The target is pyridoxal kinase from Hyphomicrobiales.

Target sequence: MSVISIQSQVAWGHVGNSAAVFPIQLAGIDVVAVPTTLLSNRPGYPTIRGRVLDVQLVADLLQGVEERGAIAAATMILSGYLGSADIAHEVADFVARAKAQNPALLYCCDPVLGDRDRGMFVRPDIPPLVRDTLCPLADIITPNHFEFEFLCGARAATAGDLIARAGAVMARGPSTIVVTSAELADTPDGEIETLAIERSGGWRVRTPRVPISPSGTGDLFAALFASARVRGAATPAALSYAASAIHGVLERTAQRGTEEMRIVESADVMLDPKRRFAAIATPHHPGRVS

Starting minibinder sequence: SREDLYYDLEDAYEYASSLLERAPGLSPKNFQENVFHMFIFFGSQLISLLEEFMPPGDVEEYKRLRERARREKTVEALRALIEYLRELMSRVFA

Predicted starting complex, target first:
């Protein structure tokens, strides 16, 4: 079992591959980590060094891992922060190539574009490529609520709206949509939700809000969800696991009072979450575009 | 090409203008993070295109205003950069 993980990378801290690789490895899954950036740290500290990688370097890394048999060995490709339009095109070409060689391979696209608090934090030419090129190639997408509204082109204030709009997005490609950090009309005060939607049904999980906002939580969630799916968990079980595990990591991080997530230190809660939050089936159904 | 330069300037202008518009609703930390994203995105590739097609004085002024925005992390510094990006765009094909 292996995952080819194509995302940003930092030397210090936990975003992109630097948040995703350890949780996947902890689940007993080999990771082929392909960086799209090499940065000293995430943006938001007083200083930052590094760059978005040159597309030829990314293409060479993808070609080199292909020459080692990484496509044949992979259960999944996971993509996150892409950095540039040229890299996005290269990743799309690689995914198409990989699926042709390994038809059982899944593509999970984490459509990293922005969030409600920061707005869009990618180059302006990235969002259309993610919507129109990468998401249609994906089997699974993991947008946050803000990114989901961009992908479907409309607000989704209720669970019914969100699930109906997911149907239109699924018609264009992905069969599984996981909407993270959802704030819906019926979301209880002090809680947050994640919803998973497939043609056959939908599920929601609610967890207590931990009062911190570290960077990389989306990257960590995508990695945890992906690892459960690679190990053969069905969508509601993978949803319950990923939500329960990330909640435990965030509690540990809040306890420590640090800006960076305490991912390595939280191996115990990722292996066996202390609190488990059930994925509850929804009455809403995306079977037809509304 | 000069078209590539124009499109990269347009992307930088669009990102910075969107950031300026959103700035009143952003925390200082989130505003500064967006400035650093812009700095990363519109650095070496854009500077190389400017060096190829624009006079050295234009390149140095862009670098100066970009560094000012990065260092000061203020709406005023961002606005100065936006105005200059618009000016550069008008001169790409001159």
């Amino acid at each position: 079992m292996s995952v080819i993980s194509i995302q940003s990378q930092v030397a210090w801290g936990h975003v992109g591959n630097s948040a995703a690789v350890f949780p996947i490895q902890l689940a007993g899954i080999d990771v082929v980590a392909v960086p799209t950036t090499l940065l000293s740290n995430r943006p938001g500290y007083p200083t930052i060094r590094g760059r978005v990688l040159d597309v030829q370097l990314v293409a060479d890394l993808l070609q080199g891992v292909e020459e080692r048999g990484a496509i044949a060995a992979a259960t999944m490709i996971l993509s996150g922060y892409l950095g540039s339009a040229d890299i996005a095109h290269e990743v799309a070409d690689f995914v198409a190539r990989a699926k042709a060689q390994n038809p059982a391979l899944l593509y999970c696209c984490d459509p990293v574009l922005g969030d409600r608090d920061r707005g869009m934090f990618v180059r302006p030419d990235i969002p259309p490529l993610v919507r129109d090129t990468l998401c249609p190639l994906a089997d699974i997408i993991t947008p946050n609520h803000f990114e989901f509204e961009f992908l479907c082109g409309a607000r989704a204030a209720t669970a019914g709206d969100l699930i109906a709009r997911a149907g239109a997005v699924m018609a264009r490609g992905p069969s599984t949509i996981v909407v993270t950090s959802a704030e819906l009309a019926d979301t209880p005060d002090g809680e947050i939700e994640t919803l998973a939607i497939e043609r056959s049904g939908g599920w929601r999980v609610r967890t207590p809000r931990v009062p911190i906002s570290p960077s990389g939580t989306g990257d960590l969630f995508a990695a945890l969800f992906a690892s459960a799916r690679v190990r053969g968990a069905a969508t509601p079980a993978a949803l319950s696991y990923a939500a329960s595990a990330i909640h435990g990591v965030l509690e540990r991080t809040a306890q420590r009072g640090t800006e960076e997530m305490r991912i390595v230190e939280s191996a115990d809660v990722m292996l066996d979450p202390k609190r488990r939050f059930a994925a509850i089936a929804t009455p809403h159904h995306p079977g037809r575009v509304s | 090409s000069r078209e590539d330069l124009y499109y990269d300037l347009e992307d930088a202008y669009e990102y910075a203008s969107s950031l300026l518009e959103r700035a009143p609703g952003l925390s200082p930390k989130n505003f500064q993070e967006n400035v650093f994203h812009m700095f990363i995105f519109f650095g070496s590739q854009l500077i190389s295109l400017l060096e190829e097609f624009m006079p050295p004085g234009d390149v140095e002024e862009y670098k100066r205003l970009r560094e000012r925005a990065r260092r000061e992390k203020t709406v005023e510094a961002l606005r100065a950069l936006i105005e200059y990006l618009r000016e550069l765009m008008s001169r790409v094909f001159a």

All structures and effects on binding described here are computed predictions, not measurements.

The first step, R22N, gives a poorer predicted binder. In the starting design, R22 on binder helix 1 hydrogen-bonds to the backbone of target R118. Asparagine is probably too short to do the same, although the variant has no reliable pose in which to check this.

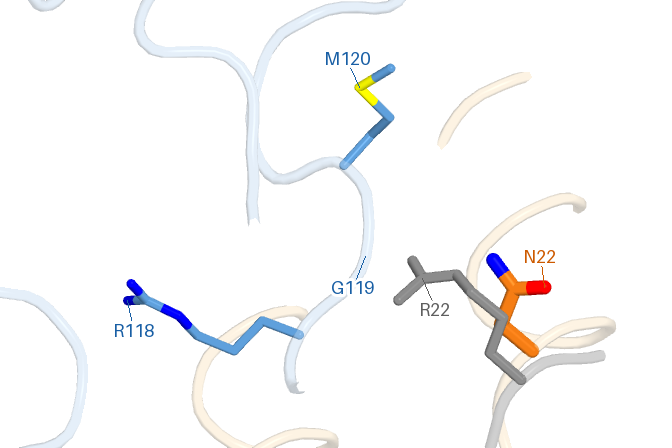
R22N is shown with the old side chain in gray, the new one in orange, and target R118, G119 and M120 in blue. The close-ups each come from a single predicted structure, whose polar contacts are dashed; the text counts only contacts that most of the models share.

With R22F, predicted affinity falls sharply. A phenyl ring cannot donate a hydrogen bond to the backbone of target R118, and the binding mode is again uncertain. The two substitutions suggest that this position needs both reach and a donor group.

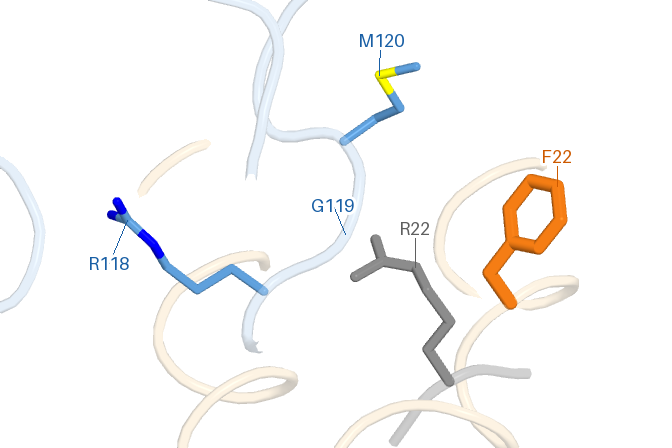
R22F is shown beside target R118, G119 and M120.

Y15L+K29H+H37W ranks lower than the parent sequence. In the parent, binder Y15 rests against target F121 and P124, while on helix 2, K29 lies near the like-charged target R42 and H37 meets target P43 and F121. The variant cannot be placed with confidence, and the loss cannot be assigned to any one edit.

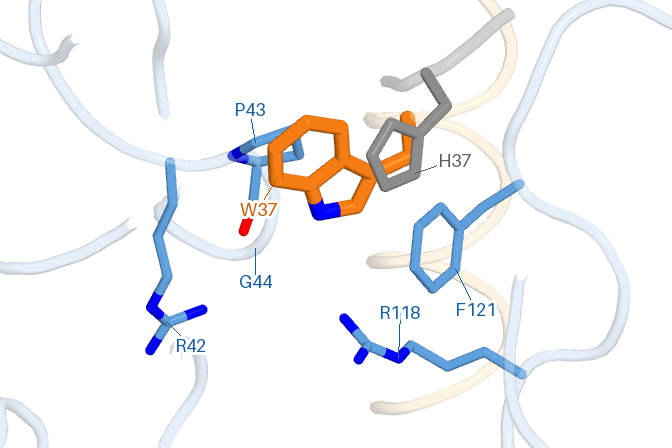
H37W is laid onto the parent's pose, with target R42, P43, G44, R118 and F121.

D11V raises predicted affinity greatly and becomes the parent sequence. The aspartate on helix 1 forms a salt bridge with target R123 and touches P124, but it also sits close to the negative charge of target D125. Valine lies against both P124 and D125. Relief of charge repulsion appears to outweigh the loss of the salt bridge and of a backbone hydrogen bond between binder F41 and target R123.

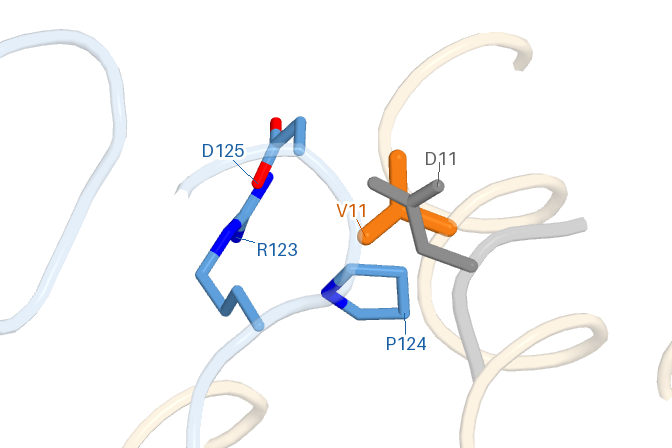
D11V is shown with target R123, P124 and D125.

At the same position, V11N is predicted to be harmless but no improvement, so valine stays. Asparagine keeps the contacts with target P124 and D125 and adds a hydrogen bond to the D125 backbone. Since a polar and a nonpolar residue perform alike, the preceding gain probably comes from removing the charge.

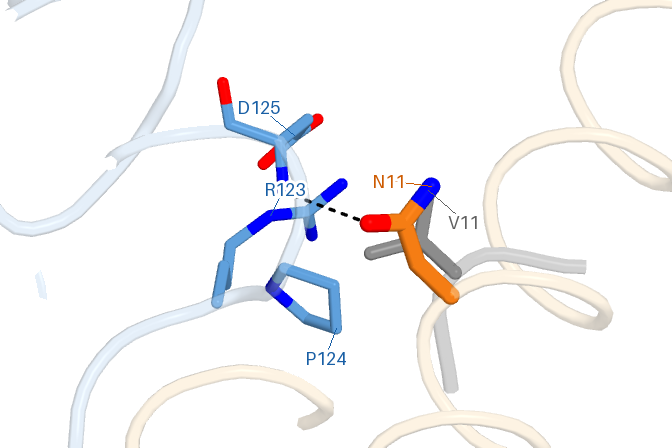
V11N is shown with target R123, P124 and D125.

Y15M+K29H+I40V is predicted to bind far more weakly. It removes the ring that binder Y15 sets against target F121 and P124, and shortens binder I40, which contacts target L39, P43 and I48. Binder K29 only grazes target G44 and E259 in the parent. Lost nonpolar packing is a plausible cause, but there is no dependable pose and the edits are not separated.

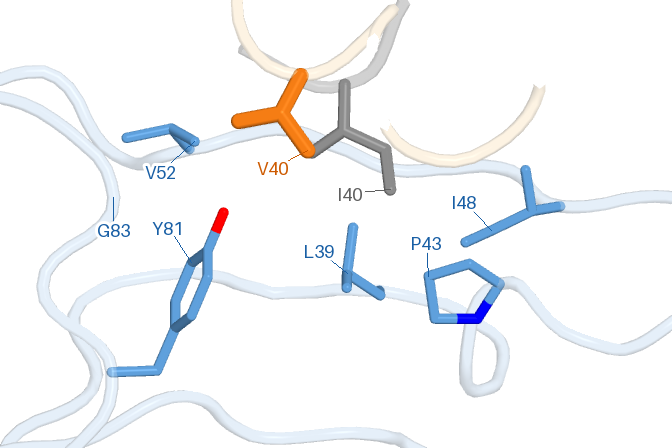
I40V is laid onto the parent's pose, among target L39, P43, I48, V52, Y81 and G83.

F36N gives a much better predicted binder and joins D11V in the parent sequence. The phenylalanine on helix 2 leans on target P46 and I48. Asparagine touches P43 and I48 and hydrogen-bonds to the backbone of target P43 and Y45, while binder H37 gains a hydrogen bond to the backbone of target F121. The likely explanation is that this target loop exposes backbone groups that a small amide can satisfy and a phenyl ring cannot.

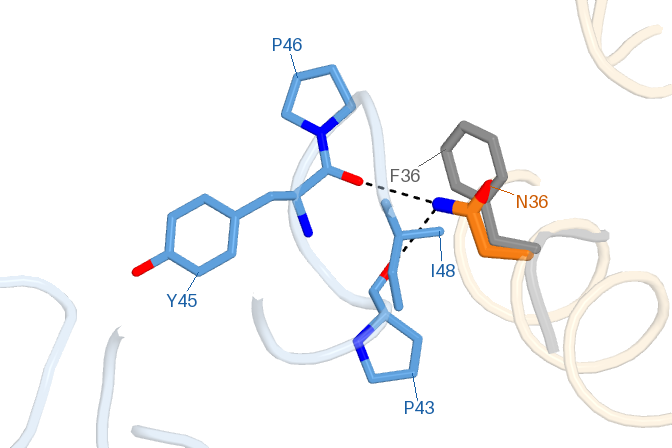
F36N is shown against target P43, Y45, P46 and I48.

D8E leaves predicted affinity about the same and is not kept. Either acid at this helix 1 position forms a salt bridge with target R123, whose flexible side chain can presumably accommodate the extra length.

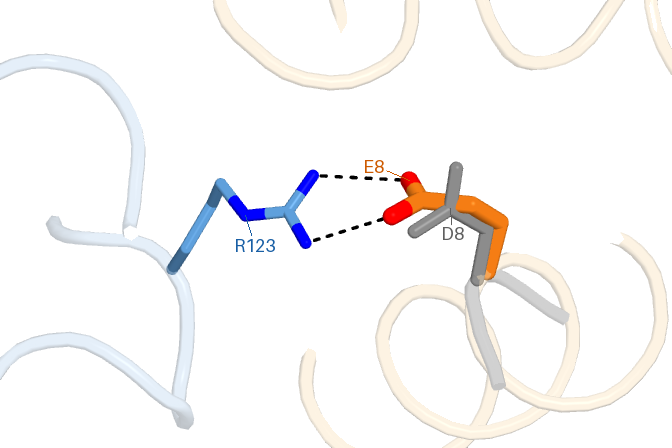
D8E is shown next to target R123.

N34V also ranks level with the parent sequence, which is retained. On helix 2, a hydrogen bond to the backbone of target R118 gives way to packing against that residue. Elsewhere, binder K29 gains a salt bridge with target E259, and binder Q32 a hydrogen bond to the backbone of target G44. These changes may roughly cancel.

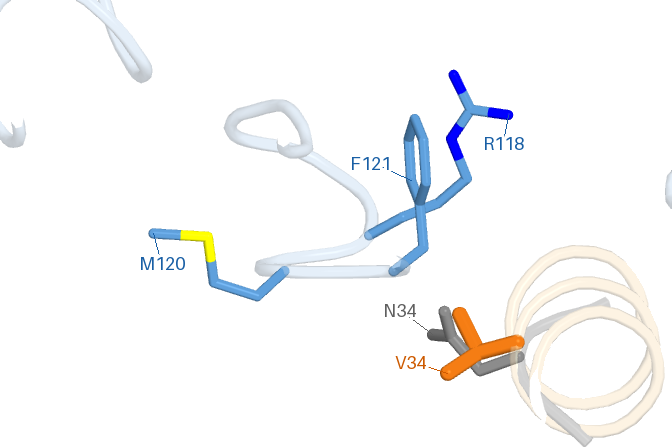
N34V is shown with target R118, M120 and F121.

The next step, F41L, is predicted to be neutral and is not adopted. Leucine on helix 2 preserves the contacts with target V122 and R123 and also reaches G83. Binder H37 switches its hydrogen bond from target F121 to Y81, and binder I40 loses touch with target P43. An aromatic ring seems unnecessary at position 41.

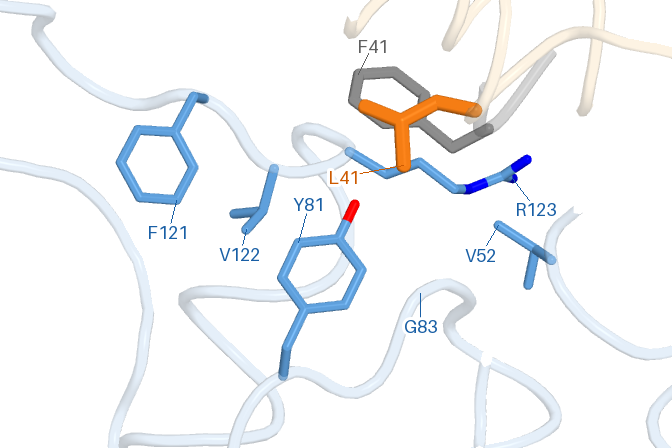
F41L is shown among target V52, Y81, G83, F121, V122 and R123.

Predicted affinity falls with E33T+H37M+F41D. Binder T33 retains the contacts with target P43, G44 and R118 but lacks the glutamate's salt bridge to R118. Binder M37 lies against target P43, Y81 and F121 without the histidine's hydrogen bond to the backbone. Binder D41 hydrogen-bonds to target Y81 and still touches R123, but leaves V122. The lost polar bonds or the charge in a partly nonpolar site could each contribute.

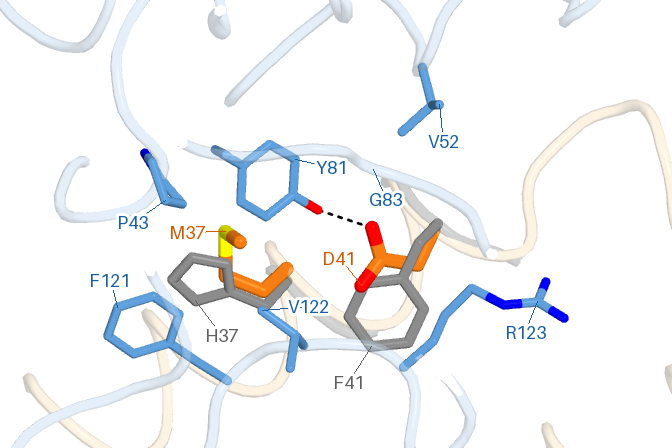
F41D and H37M are shown with target P43, Y81, F121, V122, R123 and nearby residues.

D4R+D8E+F39Y makes no appreciable difference to the ranking, and the parent sequence stands. Binder R4 forms a new salt bridge with target D86, binder E8 maintains the one with target R123, and binder Y39 brushes target I48, where phenylalanine has no steady contact. The added ion pair may be worth little, as is common for those exposed to water.

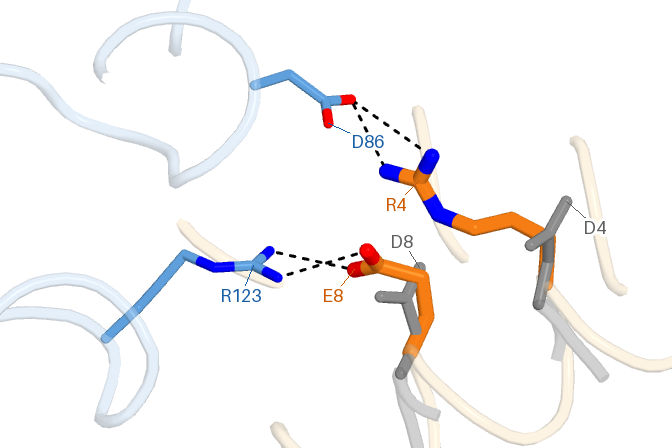
D8E and D4R are shown with target D86 and R123.

F42D is predicted to be harmless, though it is not carried forward. The phenylalanine, in a binder loop, lies against target R123, whereas aspartate makes no lasting contact. Among other shifts, binder V11 picks up R123, and the backbones of binder I40 and target V52 form a hydrogen bond. The ring's contact therefore seems minor or readily compensated.

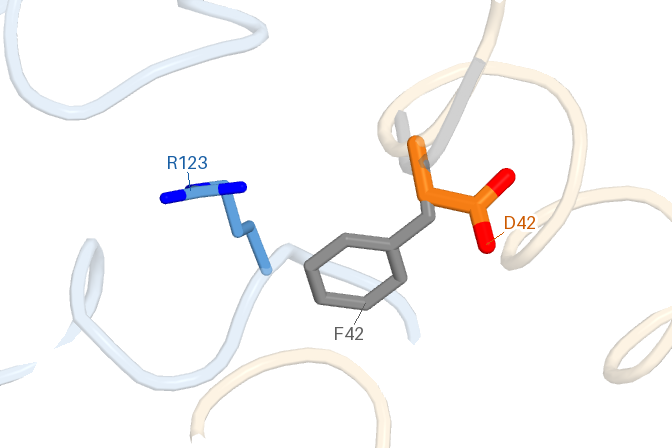
F42D is shown near target R123.

With F41I, predicted affinity is essentially unchanged, and the parent sequence remains. Isoleucine touches target R123 but no longer V122, and binder H37 gains a hydrogen bond to target Y81. As with leucine, the result suggests that the site accepts hydrophobic side chains of several shapes.

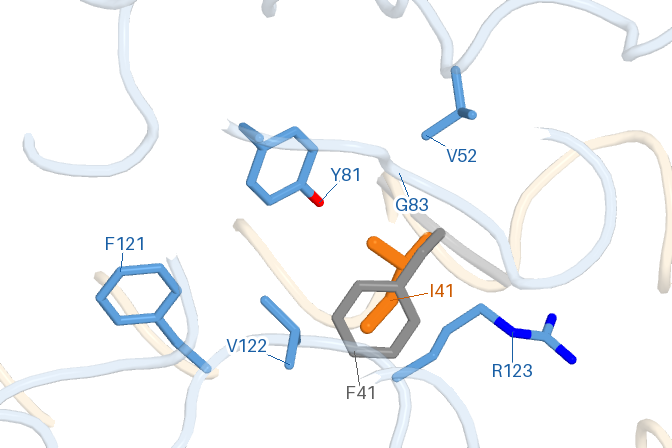
F41I is shown among target V52, Y81, G83, F121, V122 and R123.

N34V+F39Y+F41L ranks higher, and all three edits enter the parent sequence. Binder V34 sits against target R118, Y39 lightly touches target I48, and L41 contacts target G83, V122 and R123. The hydrogen bond to the backbone of target F121 passes from binder H37 to Y15. N34V and F41L are each neutral alone, and F39Y appears earlier in a neutral combination, so small effects may be adding up. The contacts do not clearly explain the gain.

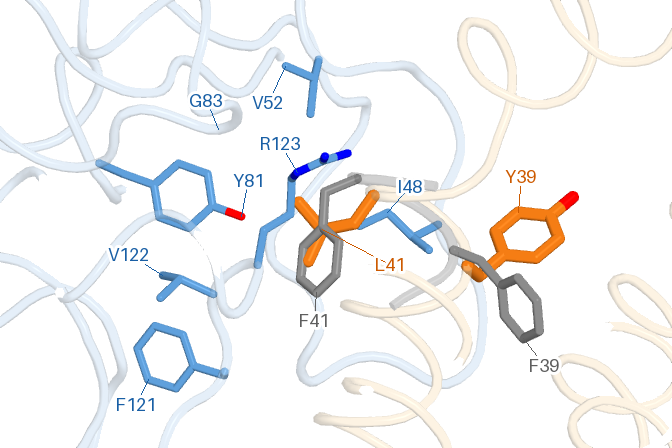
F41L and F39Y are shown with target I48, G83, V122, R123 and nearby residues.

E14D ranks about the same as the new parent and is not kept. The shorter acid on helix 1 all but loses the glutamate's contact with target P124, which suggests that this contact contributes little.

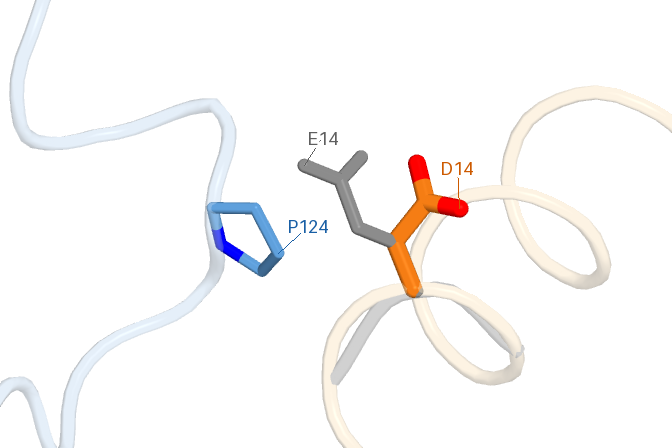
E14D is shown beside target P124.

Y7K+R22I+I40D is predicted to be very harmful. On helix 1, Y7 lies against target D125 and hydrogen-bonds to it, whereas lysine scarcely reaches it. Binder I22 cannot make the arginine's hydrogen bonds to the backbone of target R118 and M120. Binder D40 keeps target L39 but loses I48 and R51, and brings a charge to a largely nonpolar patch. Each edit erodes contacts, so their shares of the loss are unknown.

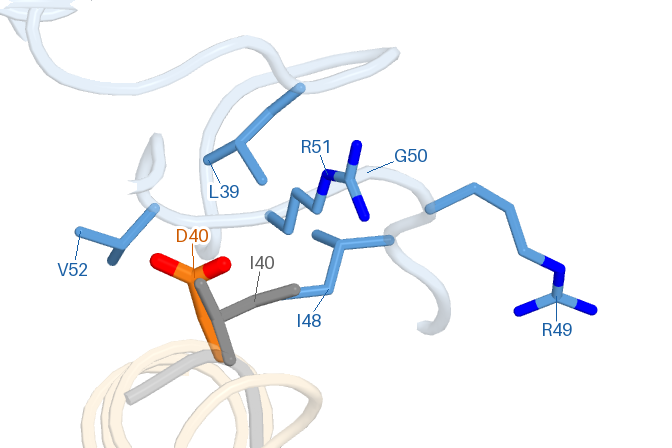
I40D is shown with target L39, I48, R49, G50, R51 and V52.

The best design overall is D11V+N34V+F36N+F39Y+F41L, which ranks far above the start and has a confidently predicted interface.

Final sequence: SREDLYYDLEVAYEYASSLLERAPGLSPKNFQEVVNHMYILFGSQLISLLEEFMPPGDVEEYKRLRERARREKTVEALRALIEYLRELMSRVFA

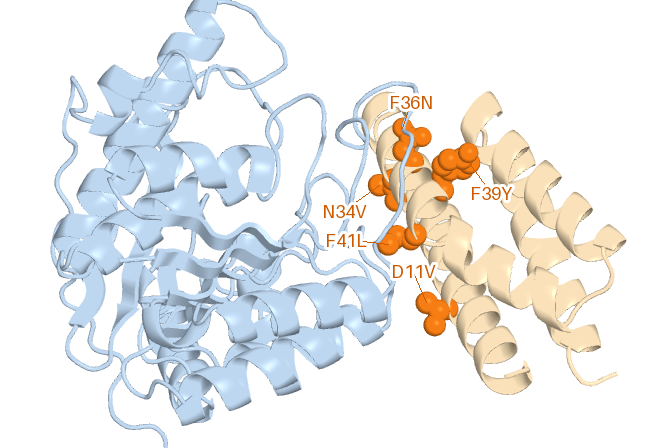
The final complex is shown with the target in pale blue, the binder in pale orange, and the side chains that differ from the start as orange spheres.

The predictions favor a binder whose first two helices engage the target loops around P43 to I48 and R118 to D125, often through hydrogen bonds to their backbone. The clearest preferences in the binder are an uncharged residue such as valine or asparagine at position 11, beside target D125; asparagine at 36, bonding to the backbone of target P43 and Y45; and arginine at 22, reaching the backbone of target R118. Position 41 accepts phenylalanine, leucine or isoleucine, and the combination of V34, Y39 and L41 is predicted to be helpful.

Binder Y7, Y15, E33, H37 and I40 also line the modelled interface and appear worth keeping, although the evidence comes only from combined edits. Either acid serves at positions 8 and 14, and position 42 can do without its ring. The predictions disfavor a negative charge at 11, phenylalanine at 36 and the loss of arginine at 22, and, less certainly, acids at the hydrophobic positions 40 and 41.